The target is a soybean (Glycine subgenus Soja) protein containing the first OB fold domain of replication protein A 70 kDa DNA-binding subunit B/D. Its site spans strands and loops, where lysines and arginines mingle with hydrophobic and acidic side chains.

Target sequence: MARVADKIKLIDGSRETLKLSVRIIDLWFIGIPGKTEQAEMVVVDSDGDEIHVVCKQDQLKSRKADLKENLTYVMHNFKVIKNDGKLKNCDHEYKLCFIGVTVVRKCDMEQLPFRKFRFFAFSSVIAGHFKIGLLVDVIGVVDEVLFRYVSSKNTRVVLNLKDLSGQVLSCTLWENYCLQFLSYLNDIEDERPIVILLTHARIKEAQGSYPASVSNSFKASKLMINDLVLEIQEFRERYFGNVLLM

The starting design, a helical minibinder of 72 residues: MKEAEVLFEYVKDSGDPYFADFLLDKLSNHDIWIDDPGLLDAARRVKAEAPENIKPRLEEFIEDVERRLRRR

Computed backbone of the complex, before any changes:
Amino acid sequence: MARVADKIKLIDGSRETLKLSVRIIDLWFIGIPGKTEQAEMVVVDSDGDEIHVVCKQDQLKSRKADLKENLTYVMHNFKVIKNDGKLKNCDHEYKLCFIGVTVVRKCDMEQLPFRKFRFFAFSSVIAGHFKIGLLVDVIGVVDEVLFRYVSSKNTRVVLNLKDLSGQVLSCTLWENYCLQFLSYLNDIEDERPIVILLTHARIKEAQGSYPASVSNSFKASKLMINDLVLEIQEFRERYFGNVLLM
Amino acid sequence: MKEAEVLFEYVKDSGDPYFADFLLDKLSNHDIWIDDPGLLDAARRVKAEAPENIKPRLEEFIEDVERRLRRR
């Protein structure tokens, strides 16, 4: 008889013998493959609650091939630690770390939710109505490319994005996110408007002469550019009035 | 810590607070860097040489890392 899975929202640091039934909805890697590398992920349970999970190098080598985004797992036993980073992928007080006794077993649970985007209105960013340090999702049409620079030290592109309300917000794409965007610009042969969806974006509040803006996180962000995902299709339909002709 | 030292040099030489802020967030937001015992010493050294418009952000970084290390 299987033990009932613990609920993510009830994790409070009082026990490490947690059993979770989850989907990995985000998976990214930090560090240098073959040297100091770790996996980081966001998982979601049946209630839709999310928690950040870290797999450090000593636990990663045996598991890297088994960890896949969008697959479902039963995971047992974790070190429970404070979610104390300046920038947070999840609005949960805790995050979990794999330890030597952690068990991870792939298990089909189709009813577990997939990634749901939490799009932030650009007006809320400009007005300062956001939780400081919490990473958010944004979607908008590229209104203007303000600046781009590619070098060994500094690789970025700065865009003005416009959302459904017509608000403009500055967006900076760094490093590989910049290169992904510039590669898209180089490859397109038409003048179709460019809609981007950026996950786990950092909000930077206005400071001095610098207005409020958003940018990608170090490795956690996904950048989708005119992709066929439903959210971009819906944005295009609402912004331009007909997604099938865009 | 070799990658972190390169990033601190970029912070020191930067005339752009946005670029410095991005690099310092990269260093402070992941345990892989915070667990390195030489991180704070490198940051303090670079702060001493940094342009004045970058020093406040470096001080904020140092204070944040010190706070997080005390919690462990």
């Amino acid at each position: 008889m299987a033990r009932v899975a613990d609920k993510i929202k009830l994790i409070d640091g009082s026990r490490e013998t947690l059993k979770l039934s989850v989907r990995i909805i985000d998976l990214w890697f930090i560090g240098i493959p073959g040297k100091t590398e770790q996996a980081e992920m966001v998982v979601v349970d049946s209630d839709g609650d999310e928690i950040h999970v870290v797999c450090k190098q000593d636990q990663l080598k045996s598991r890297k091939a088994d960890l896949k985004e969008n697959l479902t797992y039963v995971m047992h036993n974790f070190k429970v630690i404070k979610n104390d980073g300046k920038l947070k992928n999840c609005d949960h007080e805790y995050k979990l770390c794999f330890i030597g006794v952690t068990v991870v077993r792939k298990c089909d649970m189709e009813q577990l939710p997939f990634r749901k985007f939490r799009f932030f209105a650009f007006s809320s960013v400009i007005a300062g109505h956001f939780k400081i340090g919490l990473l958010v999702d944004v979607i908008g049409v590229v209104d203007e490319v303000l600046f781009r620079y590619v070098s060994s030290k500094n690789t970025r592109v700065v865009l003005n994005l416009k959302d459904l309300s017509g608000q403009v917000l500055s967006c900076t794409l760094w490093e590989n996110y910049c290169l992904q965007f510039l590669s898209y610009l180089n490859d397109i042969e038409d003048e179709r408007p460019i809609v981007i969806l950026l996950t786990h974006a950092r909000i930077k509040e206005a400071q001095g002469s610098y207005p409020a803006s958003v940018s990608n996180s170090f490795k956690a962000s996904k950048l989708m550019i005119n992709d066929l995902v439903l959210e971009i299709q819906e944005f295009r339909e609402r912004y331009f009035g007909n997604v099938l002709l865009m | 810590m070799k990658e972190a030292e390169v990033l601190f040099e970029y912070v020191k030489d930067s005339g752009d607070p946005y670029f410095a802020d991005f690099l310092l967030d990269k260093l402070s937001n992941h345990d892989i860097w915070i667990d390195d015992p030489g991180l704070l010493d490198a940051a303090r050294r670079v702060k001493a040489e940094a342009p004045e418009n970058i020093k406040p952000r470096l001080e904020e970084f140092i204070e944040d890392v010190e706070r997080r290390l005390r919690r462990r």

All structures and binding outcomes here are predictions, with no experimental measurements behind them.

Does the binder hold the target more firmly with aspartate in place of its Tyr18 and histidine in place of its Lys26?

Result: Yes, far more firmly in the prediction, and this becomes the working design. Both positions lie in helix 2. Tyr18 rests against target Tyr210, whereas aspartate forms salt bridges with target Arg156 and Lys204 and touches Trp174. Histidine gives up lysine's salt bridge to target Glu175, keeps Phe218 and adds Ile30. An acid plausibly suits the basic patch, but neither change can be credited alone.

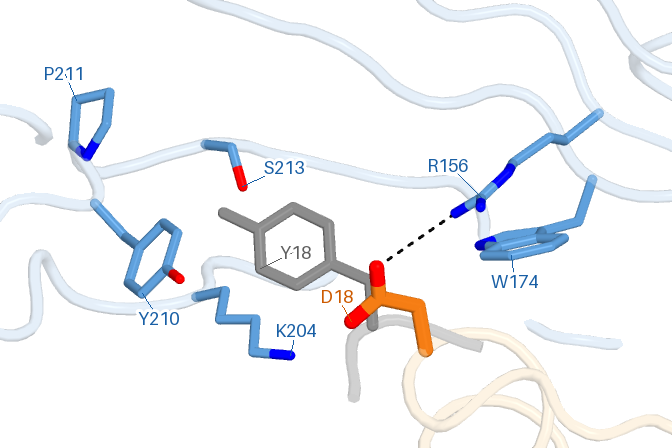
Aspartate (orange) in place of binder Tyr18 (gray), with target residues including Arg156, Trp174, Lys204 and Tyr210 in blue. Here and below, any dashes link polar atoms that lie close in one sampled model; the text goes by what most predictions agree on, which may be fewer bonds.

What does asparagine in place of binder His30 do to the strength of the complex?

Result: Nothing notable is predicted, so histidine stays. This loop position still touches target Ile30 but loses its hydrogen bond to Glu40, which appears dispensable.

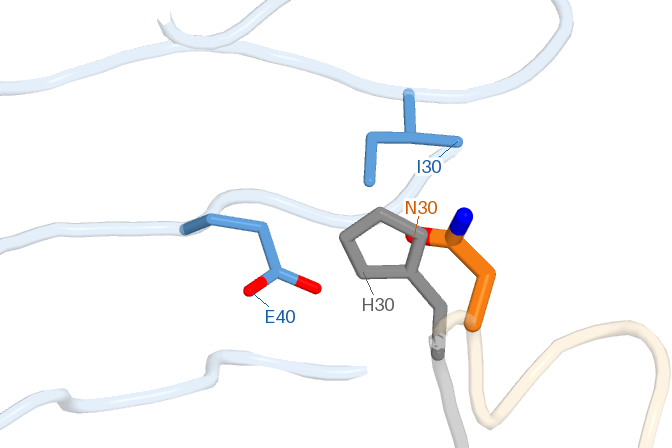
Asparagine in place of binder His30, with target Ile30 and Glu40.

Does valine in place of binder His26 reduce affinity?

Result: Yes, predicted affinity falls, and histidine stays. Valine keeps target Phe218 but loses Ile30, perhaps because it is too short to span both. Binder Leu23 and Ile32 also lose contact with that pair.

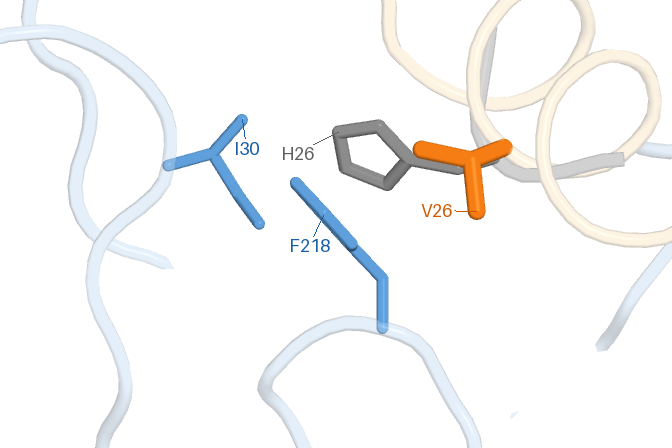
Valine in place of binder His26, with target Ile30 and Phe218.

Is binding gained or reduced with leucine in place of Glu3, in the binder's first helix?

Result: Neither; modelled binding is about the same, and glutamate stays. Glutamate hydrogen-bonds to the backbone of target Gly31 and touches target Ile32. Leucine's side chain cannot make that bond and lies against target Ile30 and Gly31, apparently an even trade.

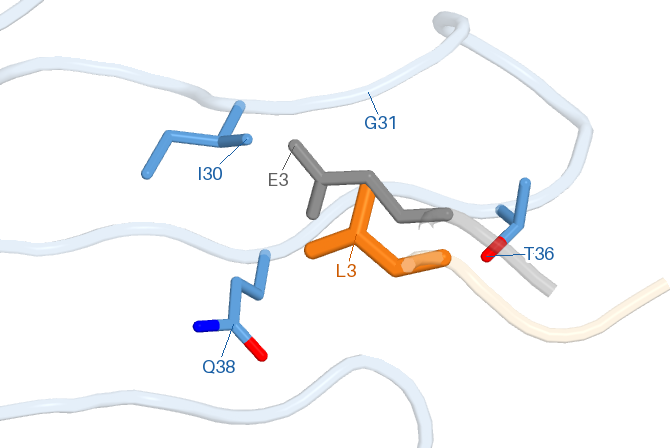
Leucine in place of binder Glu3, with the old binder overlaid on the new pose near target Ile30 and Gly31.

Weaker or stronger: the binder with glutamate in place of Asp35, in helix 3?

Result: Neither, by prediction, so aspartate stays. Both acids form a salt bridge with target Lys56, whose flexible side chain probably accommodates either length.

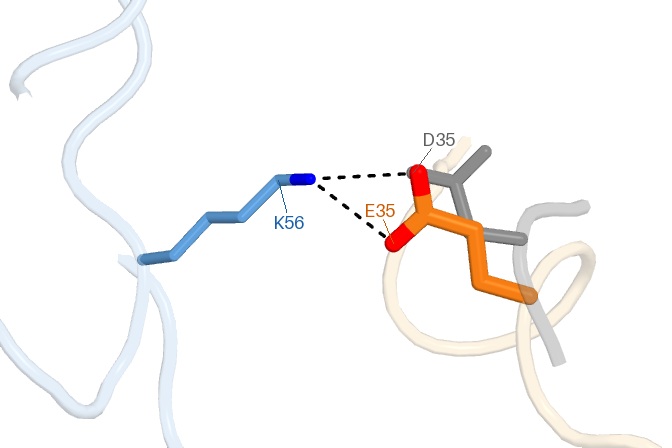
Glutamate in place of binder Asp35, with target Lys56.

Does tyrosine in place of binder Trp33 help, hurt or make no difference?

Result: It helps predicted binding and joins the working design. Tryptophan at this helix 3 position has no consistent target contact, and tyrosine only grazes target Ile30 and Gly31. The contacts do not explain the gain.

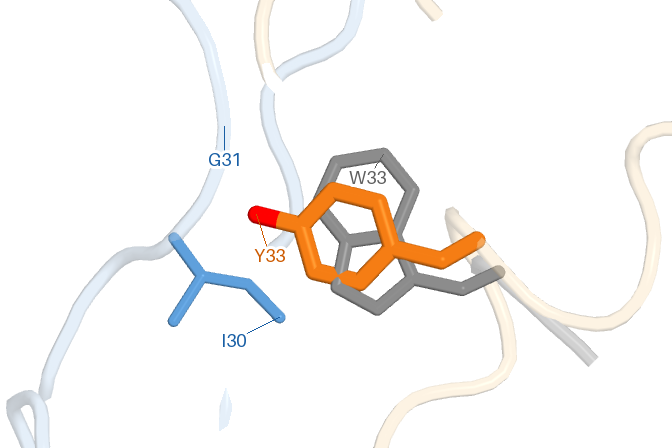
Tyrosine in place of binder Trp33, with target Ile30 and Gly31.

Would you expect arginine in place of binder Tyr10 to hold the target more firmly than the working design does?

Result: Yes, computed binding is firmer, and arginine is carried forward. In the working design, this helix 1 tyrosine has no lasting partner on the target. Arginine forms a salt bridge with target Glu175 and a hydrogen bond to the Lys153 backbone, so its reach and positive charge probably account for the gain.

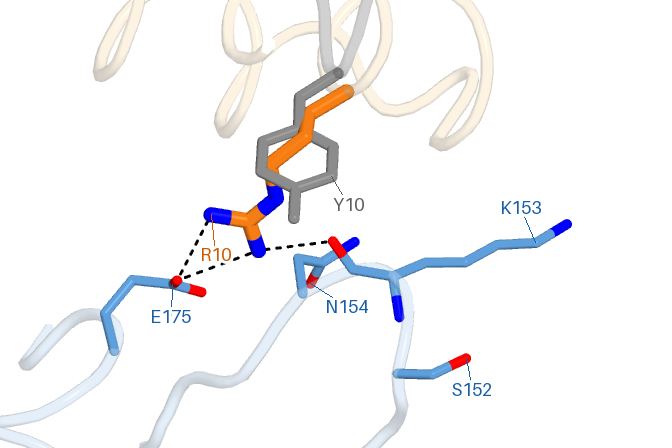
Arginine in place of binder Tyr10, with target Lys153 and Glu175.

What happens to the strength of the complex with glutamate in place of binder Phe19?

Result: The modelled complex weakens, and phenylalanine stays. From helix 2, its ring lies against target Asn154, Trp174 and Glu175. Glutamate keeps the first two contacts, but probably covers the tryptophan less well and brings negative charge near Glu175.

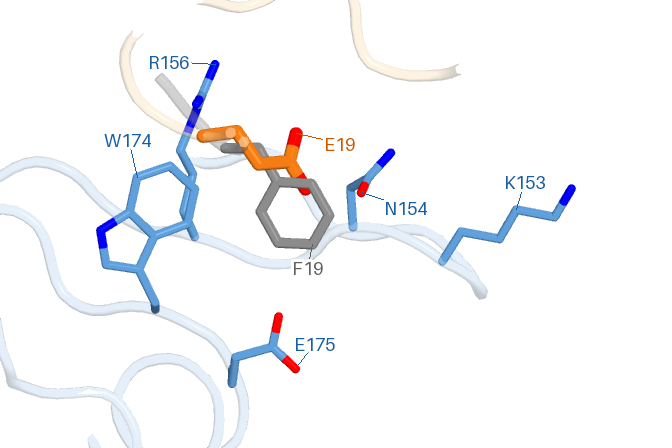
Glutamate in place of binder Phe19, with target Asn154, Trp174 and Glu175.

Does arginine in place of binder Phe19 reduce affinity?

Result: Yes, predicted affinity drops sharply, so phenylalanine remains. Arginine also touches target Asn154 and Trp174 but not Glu175. It hydrogen-bonds to the target's Lys153 backbone, while binder Arg10 loses its own bond there. With both charges faring poorly, the position seems to need its nonpolar ring.

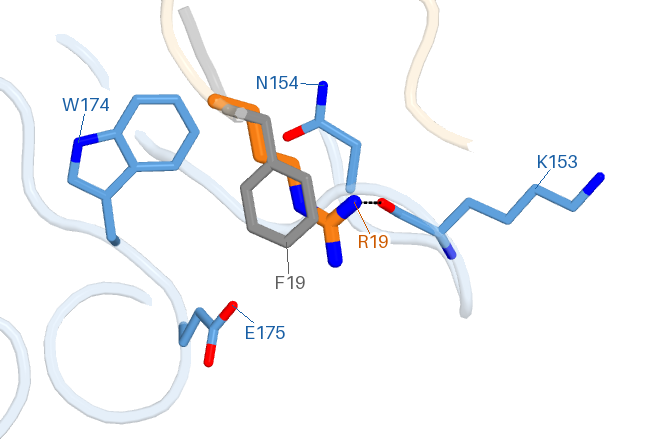
Arginine in place of binder Phe19, with target Lys153, Asn154 and Trp174.

Is binding gained or reduced with tryptophan in place of Asp25 and tyrosine in place of Asn29, both in the binder's helix 2?

Result: Predicted binding is reduced, and neither change is kept. Asp25 forms salt bridges with target Lys86 and Arg202, and Asn29 hydrogen-bonds to the target backbone at Lys86 and Leu87. Both new rings instead lean on target Leu87 and Leu135, with tryptophan also reaching Arg202, Asn216 and Ser217, and tyrosine hydrogen-bonding to Asn89. The added packing seems not to repay the lost polar pairings, though this trial cannot separate the two changes.

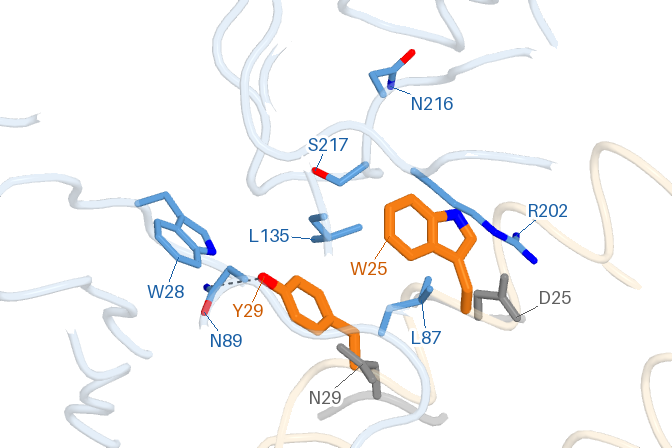
Tryptophan and tyrosine in place of binder Asp25 and Asn29, with target Leu87, Asn89, Leu135 and Arg202.

Weaker or stronger: the binder with glycine in place of Leu23, in helix 2?

Result: Neither, as computed, and leucine stays. Leucine rests on target Phe218, which glycine only brushes. That contact may be minor, or offset by new ones from binder Asp13 and Asp16 to target Lys153 and Asn154.

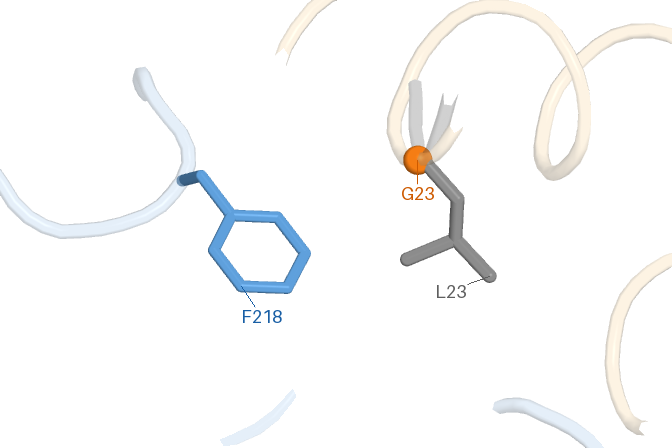
Glycine in place of binder Leu23, with target Phe218.

How would you rate methionine in place of binder His26: helpful, harmful or neutral?

Result: Harmful to predicted binding, so histidine remains. Methionine keeps target Phe218 and adds Leu87 and Ser217 but, like valine, loses Ile30. This suggests that spanning Ile30 and Phe218 matters more than simply touching more of the target.

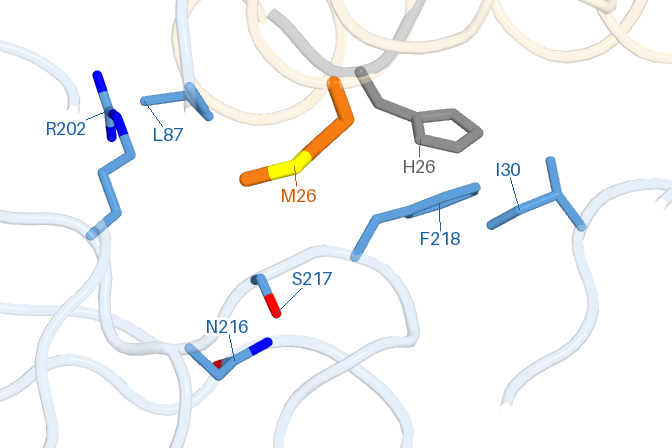
Methionine in place of binder His26, with target Ile30, Leu87, Ser217 and Phe218.

Does histidine in place of binder Phe22 leave the target more firmly bound?

Result: No, about as firmly in the prediction, and phenylalanine stays. At this helix 2 position, histidine loses target Ser217 but still meets Trp174 and Phe218. A smaller flat ring seems sufficient.

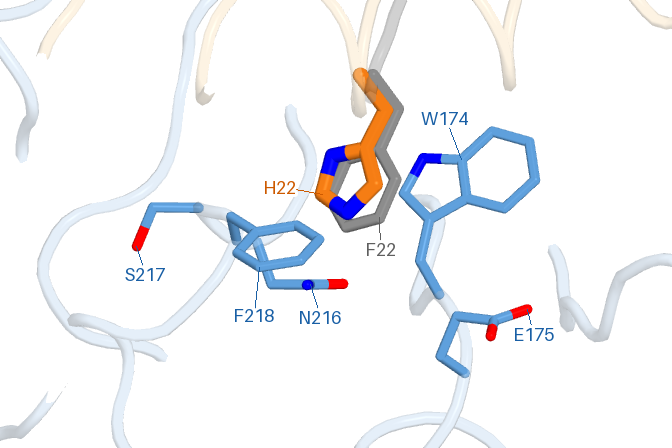
Histidine in place of binder Phe22, with target Trp174, Ser217 and Phe218.

What do threonine in place of Lys2 and glutamate in place of Asp16, both in binder loops, do to the strength of the complex?

Result: Nothing notable is predicted, and neither is kept. Lys2 only skims target Ile32, and threonine has no regular partner. Glutamate loses aspartate's salt bridge to target Arg156, merely grazing it and Trp174. Binder Asp18 and Asp21 also lose bridges to target Arg156 and Arg202, so not every charge pair appears essential.

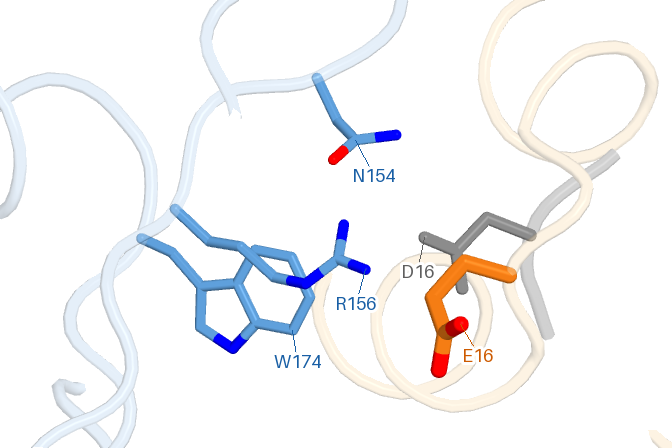
Glutamate in place of binder Asp16, with target Arg156 and Trp174.

Does proline in place of binder Asp16 reduce affinity?

Result: Yes, computed affinity falls, and aspartate stays. Proline touches target Arg156 without a salt bridge, and binder Asp18 loses its bridge there too. The previous trial tolerates those losses, so the cause may be proline's rigid backbone or the removal of negative charge.

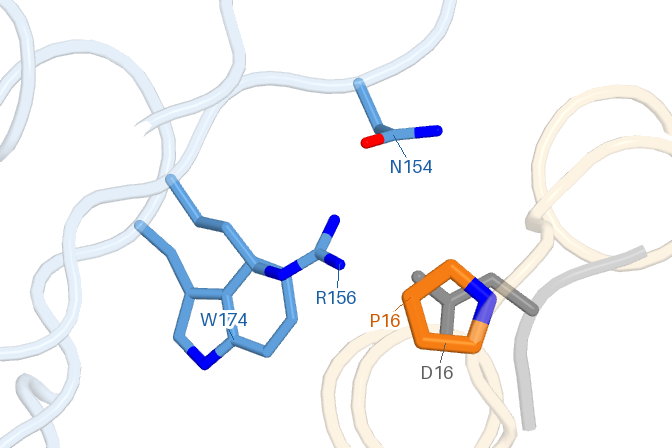
Proline in place of binder Asp16, with target Asn154, Arg156 and Trp174.

Is binding gained or reduced with threonine in place of binder Phe19?

Result: Greatly reduced in the prediction, and phenylalanine stays. Threonine still touches target Asn154 and Trp174, loses Glu175, and adds hydrogen bonds to Asn154 and Arg156. These apparently cannot replace a broad aromatic surface.

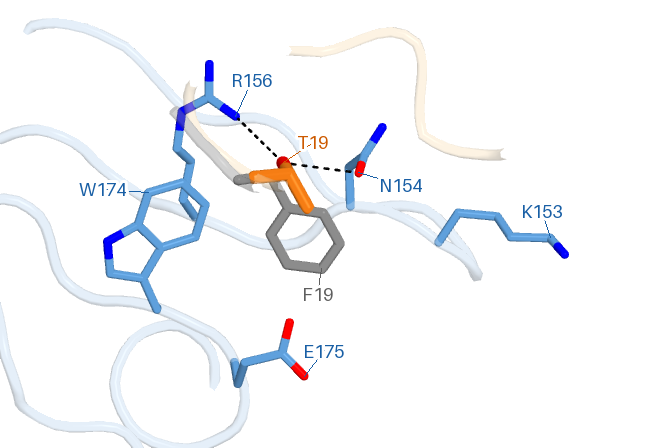
Threonine in place of binder Phe19, with target Asn154, Arg156 and Trp174.

The best design overall carries arginine in place of Tyr10, aspartate in place of Tyr18, histidine in place of Lys26 and tyrosine in place of Trp33. It is predicted to bind far better than the start, with a confidently modelled interface.

Final sequence: MKEAEVLFERVKDSGDPDFADFLLDHLSNHDIYIDDPGLLDAARRVKAEAPENIKPRLEEFIEDVERRLRRR

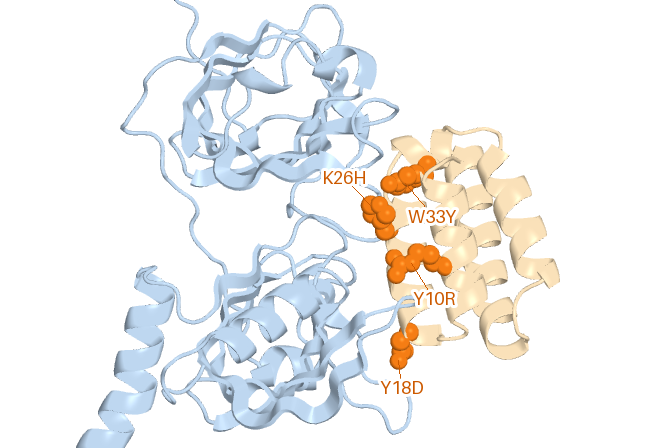
The whole final complex, with the target pale blue, the binder pale orange and the side chains that differ from the start as orange spheres.

What, then, does this target want? The predictions favor a core of rings on binder helix 2: Phe19 against target Trp174, phenylalanine or histidine at position 22 against target Trp174 and Phe218, and His26 spanning target Ile30 and Phe218. Around that core they favor complementary polar groups. Binder acids at 16, 18 and 25 face target Arg156, Lys204, Lys86 and Arg202, binder Arg10 pairs with target Glu175, and binder Asn29 holds the target backbone. Tyrosine is preferred to tryptophan at binder position 33, for unclear reasons.

The changes tried at binder positions 3, 23, 30 and 35 matter little. The predictions argue against charged or small polar residues at 19, valine or methionine at 26, proline at 16, and bulky aromatics at 25 and 29 together.